Substitutions in a nanobody directed at a HIT family protein

The nanobody covered a surface formed by a β-strand, a helix and nearby loops of a HIT family protein from Ligilactobacillus acidipiscis. All structures and binding outcomes described here were estimated by computation, and none was measured.

Target sequence: MCLFCQIIAHQIPSYKIWEGETTLIILDNAQDMNYHMLIMPKKHVTNIMACDQETLSHLIKVIQMISNHCIDHGFTGVNILNANGKAAGQLIQHLHFHLLARKNGWY

Starting nanobody sequence: QVQLQESGGGLVQAGGSLRLSCAASGSLSRYNNIGWYRQAPGKEREFVAGIIMGGFPDYADSVKGRFTISRDNAKNTVYLQMNSLKPEDTAVYYCAVGKVLRGPDLGKSEEDYDYWGQGTQVTVSS

A model of the two together, with the target as the first chain:
Amino acid sequence: MCLFCQIIAHQIPSYKIWEGETTLIILDNAQDMNYHMLIMPKKHVTNIMACDQETLSHLIKVIQMISNHCIDHGFTGVNILNANGKAAGQLIQHLHFHLLARKNGWY
Amino acid sequence: QVQLQESGGGLVQAGGSLRLSCAASGSLSRYNNIGWYRQAPGKEREFVAGIIMGGFPDYADSVKGRFTISRDNAKNTVYLQMNSLKPEDTAVYYCAVGKVLRGPDLGKSEEDYDYWGQGTQVTVSS
């Protein structure tokens, strides 16, 4: 059972921000001035290549919902990052998206 | 688990101001989502204002620019400053808190909140 599956099953603690029927959003690390969220399906899907279209479409809708909310509330941009496979830097083999909300940007 | 107690309601003339307080019996800092709702006679309870996801203030369109929500974690208290009050603001006002959002409207549905206060009456006379 992977780390994210354990979080979803309430076996280890997390900072859950939003929980729908099929999707979970947690806060990853709030040590800097940027807001860092992890968005993932509640079912175990290894990576984007293994994800069915319905689940992926729902994930993108949730990502858009949160991105719009961040922009509406004082953030000026968002990064959306997804690594698939160990060669791309995926450490936890459970599909997840990083959303990084930015206020000051690159300039 | 927390108990919530609203105060500061009363009778006020149109154009006046009131400040509602919501005292929490435990640590308010454990709740990411705080909201104020109101229910007028014969109407459904409706969202008024909220602080969600640890600090994103939101307002119903009908109160935007007139009402201000704030929180003081040191005092375990939530406030609603209500300015330029209108007769249509007459309602019982409820304070609510929650940890995890569930709905797609991000803090504007009752399902997003776990604990509710008993309510305080606000009456705005013309």

Residues are numbered sequentially along each chain, not by an antibody scheme. In the starting model, CDR3 lay along the target strand from Lys16 to Glu19 and reached the helix at Met65, Ile66 and His69. CDR2 met His69 and His73 on that helix, along with Tyr35, Met37 and Phe75. Each variant was made from the running best, initially the starting design, and compared with it. All substitutions were in the nanobody and came in pairs, so explanations are inferences.

The first variant combined I52Q and D58G in CDR2, and predicted affinity decreased sharply. Ile52 had rested against target His69, while Asp58 had hydrogen-bonded to target His73. Glycine has no side chain to make that bond, and glutamine replaced a hydrophobic contact with a flexible polar group. The variant could not be placed reliably on the target.

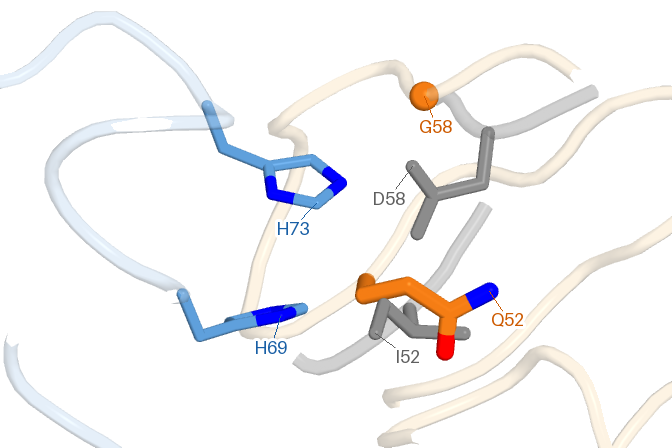
I52Q and D58G beside His69 and His73, with old side chains in gray, new ones in orange and target residues in blue. Here and below, any dashes link polar atoms that lie close in one sampled model; the text goes by what most predictions agree on, which may be fewer bonds.

N32Y in CDR1 with R102I in CDR3 gave a much poorer predicted binder. Asn32 had only grazed target Lys16, and Arg102 had lightly touched target Trp18, Glu19 and Gly20. Such marginal contacts did not explain why the model lost a dependable binding orientation.

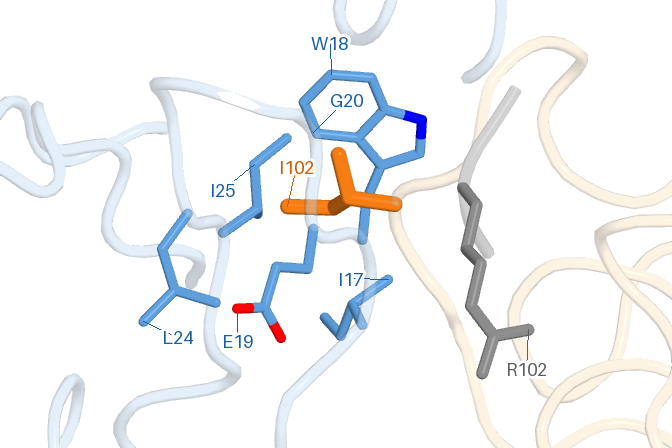
R102I, overlaid on the earlier design's pose, near the target strand from Ile17 to Gly20.

F56P with L101F was predicted to be strongly deleterious, and its placement was uncertain. Phe56 in CDR2 had nestled among target His69, His73 and Phe75, which proline's small ring could hardly span. Leu101 in CDR3 had formed backbone-to-backbone hydrogen bonds with target Ile17 and Glu19 while leaning on Trp18, where a rigid phenyl ring may have fitted poorly.

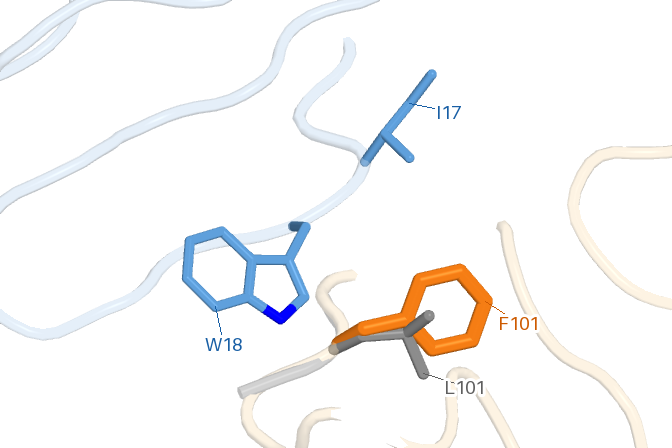
L101F beside target Ile17 and Trp18.

The CDR3 substitutions V100I and L101M were expected to reduce affinity greatly. Val100 had lain against target Lys16, Trp18 and Glu19, next to the backbone pairing made by Leu101. Both replacements were hydrophobic, yet no credible complex emerged, suggesting that side-chain shape mattered along this strand.

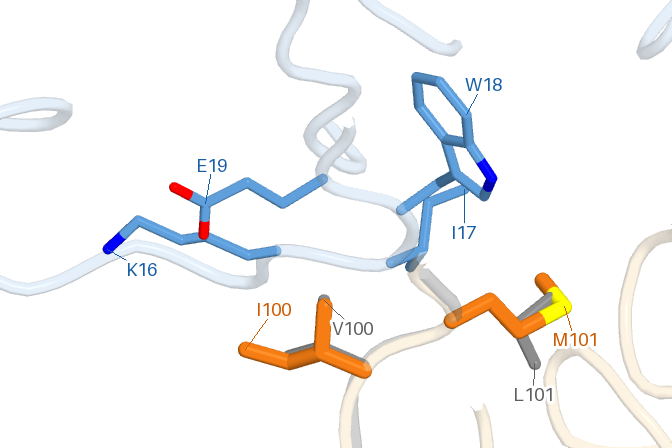
V100I and L101M along target Lys16, Ile17, Trp18 and Glu19.

With P57I in CDR2 and G103F in CDR3, predicted affinity fell steeply. Pro57 and Gly103 had hydrogen-bonded through their backbones to target His73 and Trp18, respectively. Such bonds need no particular side chain, but the added bulk may have displaced the loops. No trustworthy pose was available to confirm this.

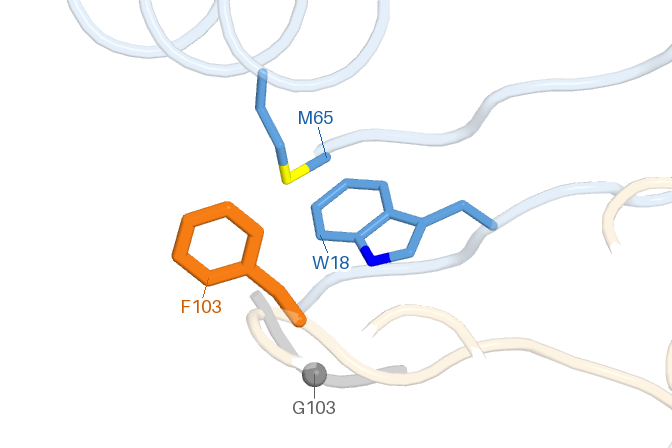
G103F near target Trp18 and Met65.

Pairing L101I with G103L produced a far poorer predicted binder with no well-defined orientation. Both positions had made backbone hydrogen bonds to the target strand. Isoleucine branches closer to the main chain than leucine and may have disturbed the fit at Trp18, while position 103 gained a branched side chain beside the same residue.

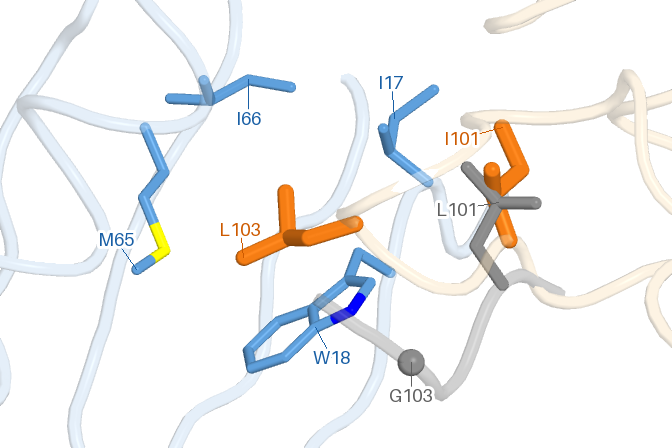
L101I and G103L with target Ile17, Trp18, Met65 and Ile66.

I34V in CDR1 with P57T in CDR2 was expected to enhance affinity. Position 34 had no persistent target contact before or after, and Thr57 kept the backbone bond to target His73. Elsewhere, nanobody Asn32 gained a hydrogen bond to the backbone of target Lys16, and Met53 took over from Ile52 against target His69. The benefit may therefore have come from the loops resettling. Both substitutions were carried forward.

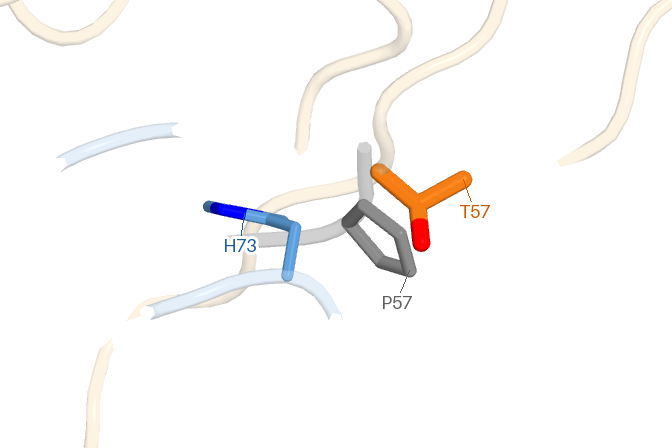
P57T beside target His73.

F56L with L101V lowered predicted affinity substantially. In the running best, Phe56 touched target Tyr35, His69, Cys70, His73 and Phe75, a largely aromatic pocket that leucine would fill less fully. Valine also shortened the side chain facing target Trp18. The resulting complex was too uncertain to interpret.

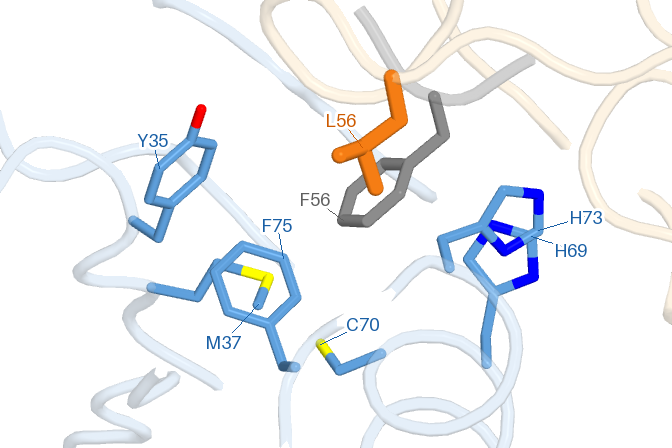
F56L among target Tyr35, Met37, His69, Cys70, His73 and Phe75.

G55I in CDR2 with G103M in CDR3 gave a better predicted binder. Gly55 had made no lasting contact, whereas Ile55 settled against target Tyr35 and Phe75, whose rings suit a hydrophobic partner. Met103 preserved the backbone bond to target Trp18, perhaps because its unbranched chain could bend aside. The new packing offered the clearer explanation, although it was not tested alone. This variant became the running best.

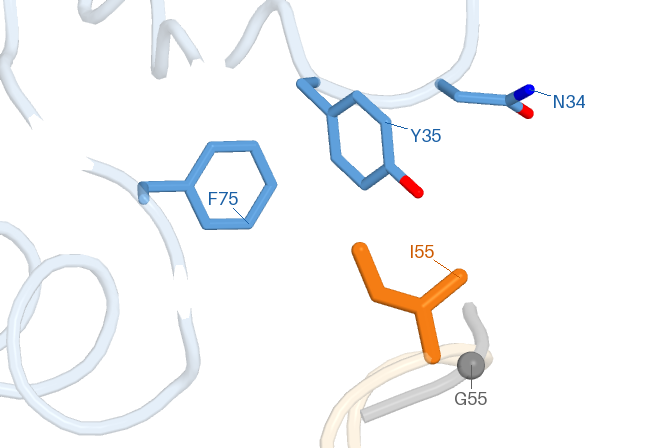
G55I near target Asn34, Tyr35 and Phe75.

L101V with R102K was predicted to be highly deleterious, leaving the binding mode unresolved. Arg102 had only brushed target Trp18 and Glu19, and lysine retained its charge. Suspicion therefore fell more on the loss of Leu101, with its backbone pairing and its contact with Trp18.

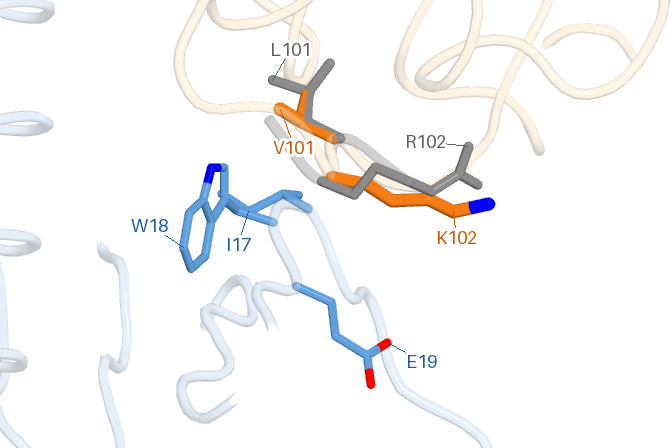
L101V and R102K beside target Ile17, Trp18 and Glu19.

For F56Y with M103L, predicted affinity decreased markedly and no reliable pose was found. Tyrosine added a hydroxyl to the ring lodged among target His69, Cys70, His73 and Phe75, where it may have lacked room or a bonding partner. Leucine at 103, branched where methionine was not, may have strained the backbone bond to target Trp18.

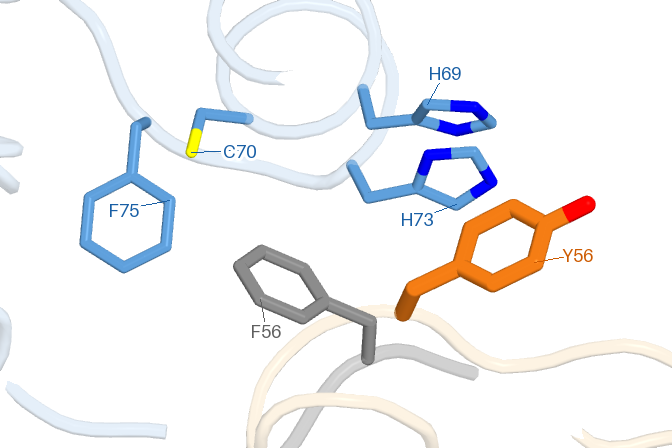
F56Y with target His69, Cys70, His73 and Phe75.

I55E with L101V was expected to reduce affinity severely. Glutamate put a charge where Ile55 had covered target Tyr35 and Phe75, and valine again replaced the leucine against target Trp18. The complex was poorly defined, and because L101V had twice accompanied such a result, the cost of I55E itself remained unknown.

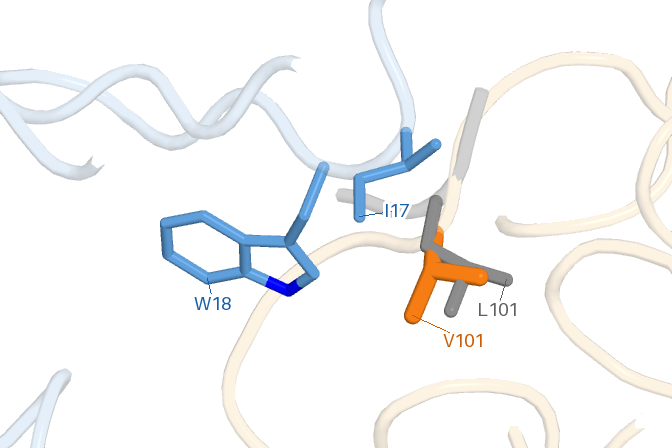
L101V, overlaid on the earlier design's pose, beside target Ile17 and Trp18.

The reversions T57P and M103G yielded a poorer predicted binder. Both positions kept their backbone bonds, to target His73 and Trp18. However, nanobody Asp58 lost its hydrogen bond and packing with His73, while Met53 gained contacts with target Tyr35 and Met37. CDR2 appeared to have shifted. Since Ile55 and Val34 remained, the result suggested that Thr57, Met103 or both contributed to the running best.

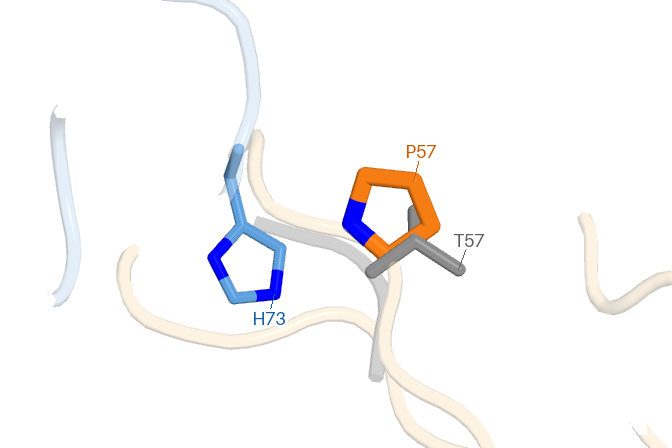
T57P next to target His73.

With I52N in CDR2 and P104E in CDR3, predicted affinity increased. Ile52 had no longer held a stable contact, whereas Asn52 hydrogen-bonded to target His69. Pro104 had skimmed target Trp18 and Met65, whereas Glu104 lay against Met65 and formed a salt bridge with target Lys61. Each replacement thus supplied a polar partner for the helix. Nanobody Val100 also gained the contact with target Ile17 that Met53 lost. Both substitutions entered the running best.

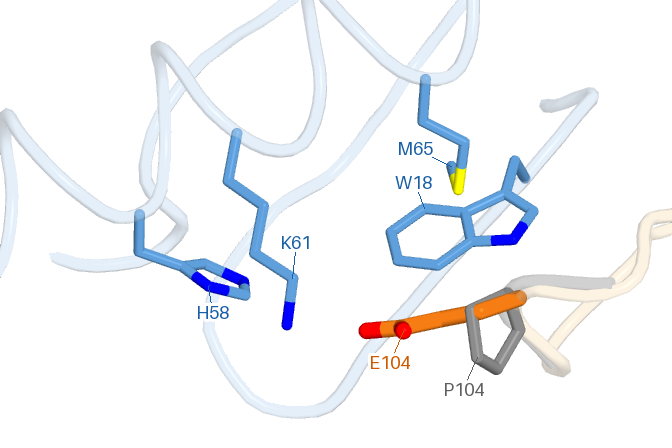
P104E with target Trp18, His58, Lys61 and Met65.

L101G with E104D was a much poorer predicted binder and could not be positioned with confidence. Glycine removed the side chain against target Trp18 and probably loosened the backbone pairing with Ile17 and Glu19. Aspartate kept the charge of Glu104 but may have been too short to reach target Lys61.

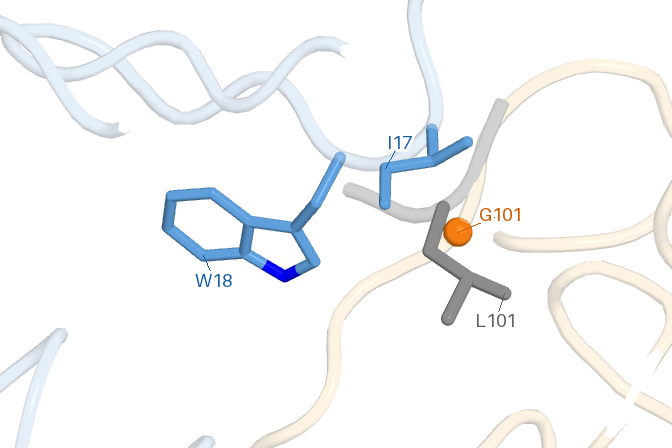
L101G, overlaid on the earlier design's pose, near target Ile17 and Trp18.

N32V with D58E brought a large decrease in predicted affinity. By then, Asn32 lay against target Tyr15 and hydrogen-bonded to it, which valine's side chain could not do. Glutamate lengthened the acidic side chain that had bonded to target His73, possibly misaligning it. The model offered no dependable arrangement in which to check either idea.

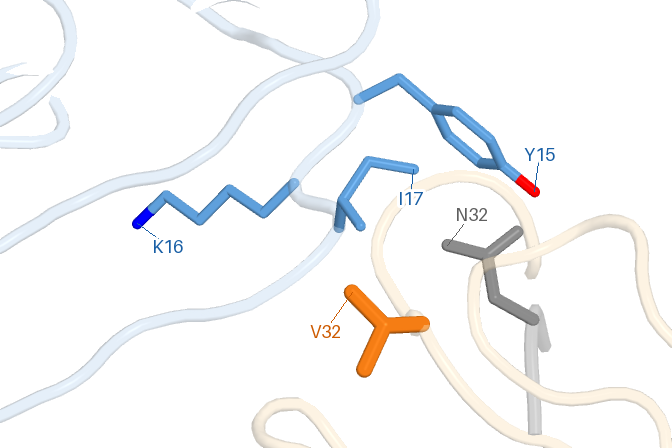
N32V beside target Tyr15, Lys16 and Ile17.

F56V with L106F in CDR3 was predicted to be deleterious. Of the pocket that had held Phe56, Val56 reached only target His73. Its neighbors also suffered, as Ile55 left target Phe75 and Thr57 lost its bond to His73, and more distantly Val100 left target Ile17. Phe106 retained leucine's contacts with target Met65, Ile66 and His69, so the underfilled pocket was the likelier cause.

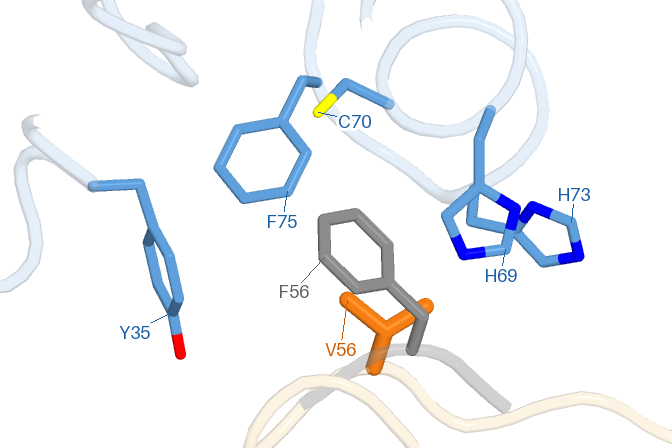
F56V amid target Tyr35, His69, Cys70, His73 and Phe75.

F56W with D58Y was expected to reduce affinity considerably, and no convincing complex was obtained. Tryptophan may have been too large for the pocket that phenylalanine had filled, and tyrosine replaced the compact carboxylate bonded to target His73 with a bulky ring.

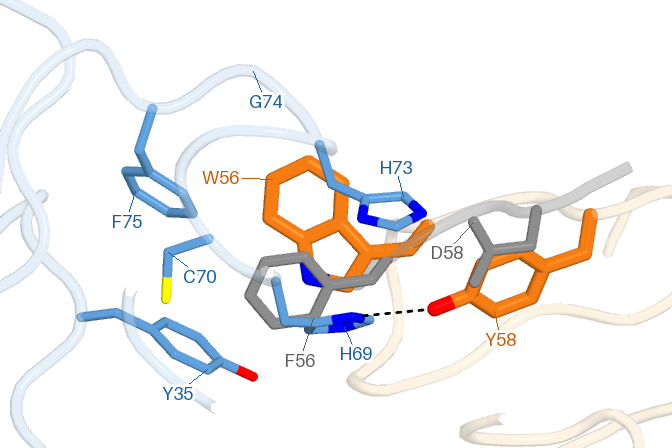
F56W and D58Y with target Tyr35, His69, Cys70, His73, Gly74 and Phe75.

N32R with E104G decreased predicted affinity. Arg32 lost the hydrogen bond to target Tyr15 and made only glancing contacts with Tyr15, Ile17, Leu27 and Ala30. Gly104 gave up the salt bridge to target Lys61 and scarcely reached Met65, and Val100 again lost target Ile17. Either missing polar interaction could have accounted for the decline.

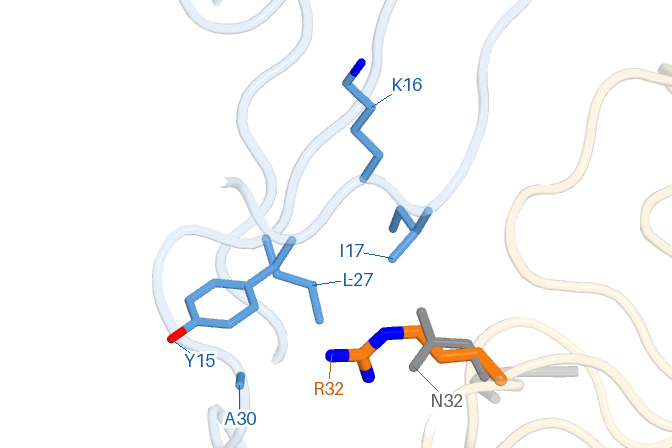
N32R near target Tyr15, Lys16, Ile17, Leu27 and Ala30.

The best design overall carried I34V, I52N, G55I, P57T, G103M and P104E. It was a far better predicted binder than the starting design, and its interface was modelled with confidence.

Final nanobody sequence: QVQLQESGGGLVQAGGSLRLSCAASGSLSRYNNVGWYRQAPGKEREFVAGINMGIFTDYADSVKGRFTISRDNAKNTVYLQMNSLKPEDTAVYYCAVGKVLRMEDLGKSEEDYDYWGQGTQVTVSS

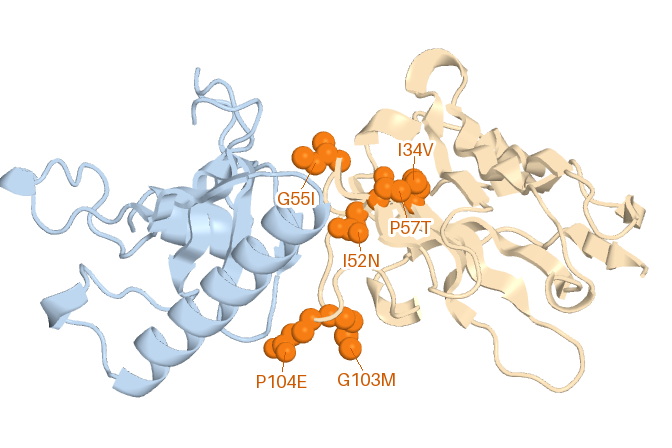
The final complex, with the target in pale blue, the nanobody in pale orange and side chains that differ from the start as orange spheres.

The predictions favored a binder that held both the target strand and the helix. At the strand, they favored Val100 along target Lys16 to Glu19, Leu101 pairing with the backbone and resting on Trp18, and unbranched methionine at 103. Near the end of the helix, they favored Phe56 in the pocket formed by target Tyr35, His69, Cys70, His73 and Phe75, with hydrophobic Ile55 beside it. Met53 and Leu106 added hydrophobic cover around target Ile66, and the backbones of Met53 and Thr57 bonded to Tyr35 and His73. Polar side chains of suitable length completed the interface: Asn32 for target Tyr15, Asn52 for His69, Asp58 for His73 and Glu104 for Lys61.

The predictions argued against replacing Leu101, Phe56, Asp58 or Asn32, even with similar residues, and against leucine or phenylalanine at 103. Every such variant had lower predicted affinity, although each also carried a second substitution. Predicted gains came instead from variants that kept those anchors and altered neighboring positions where the side chain had made little contact.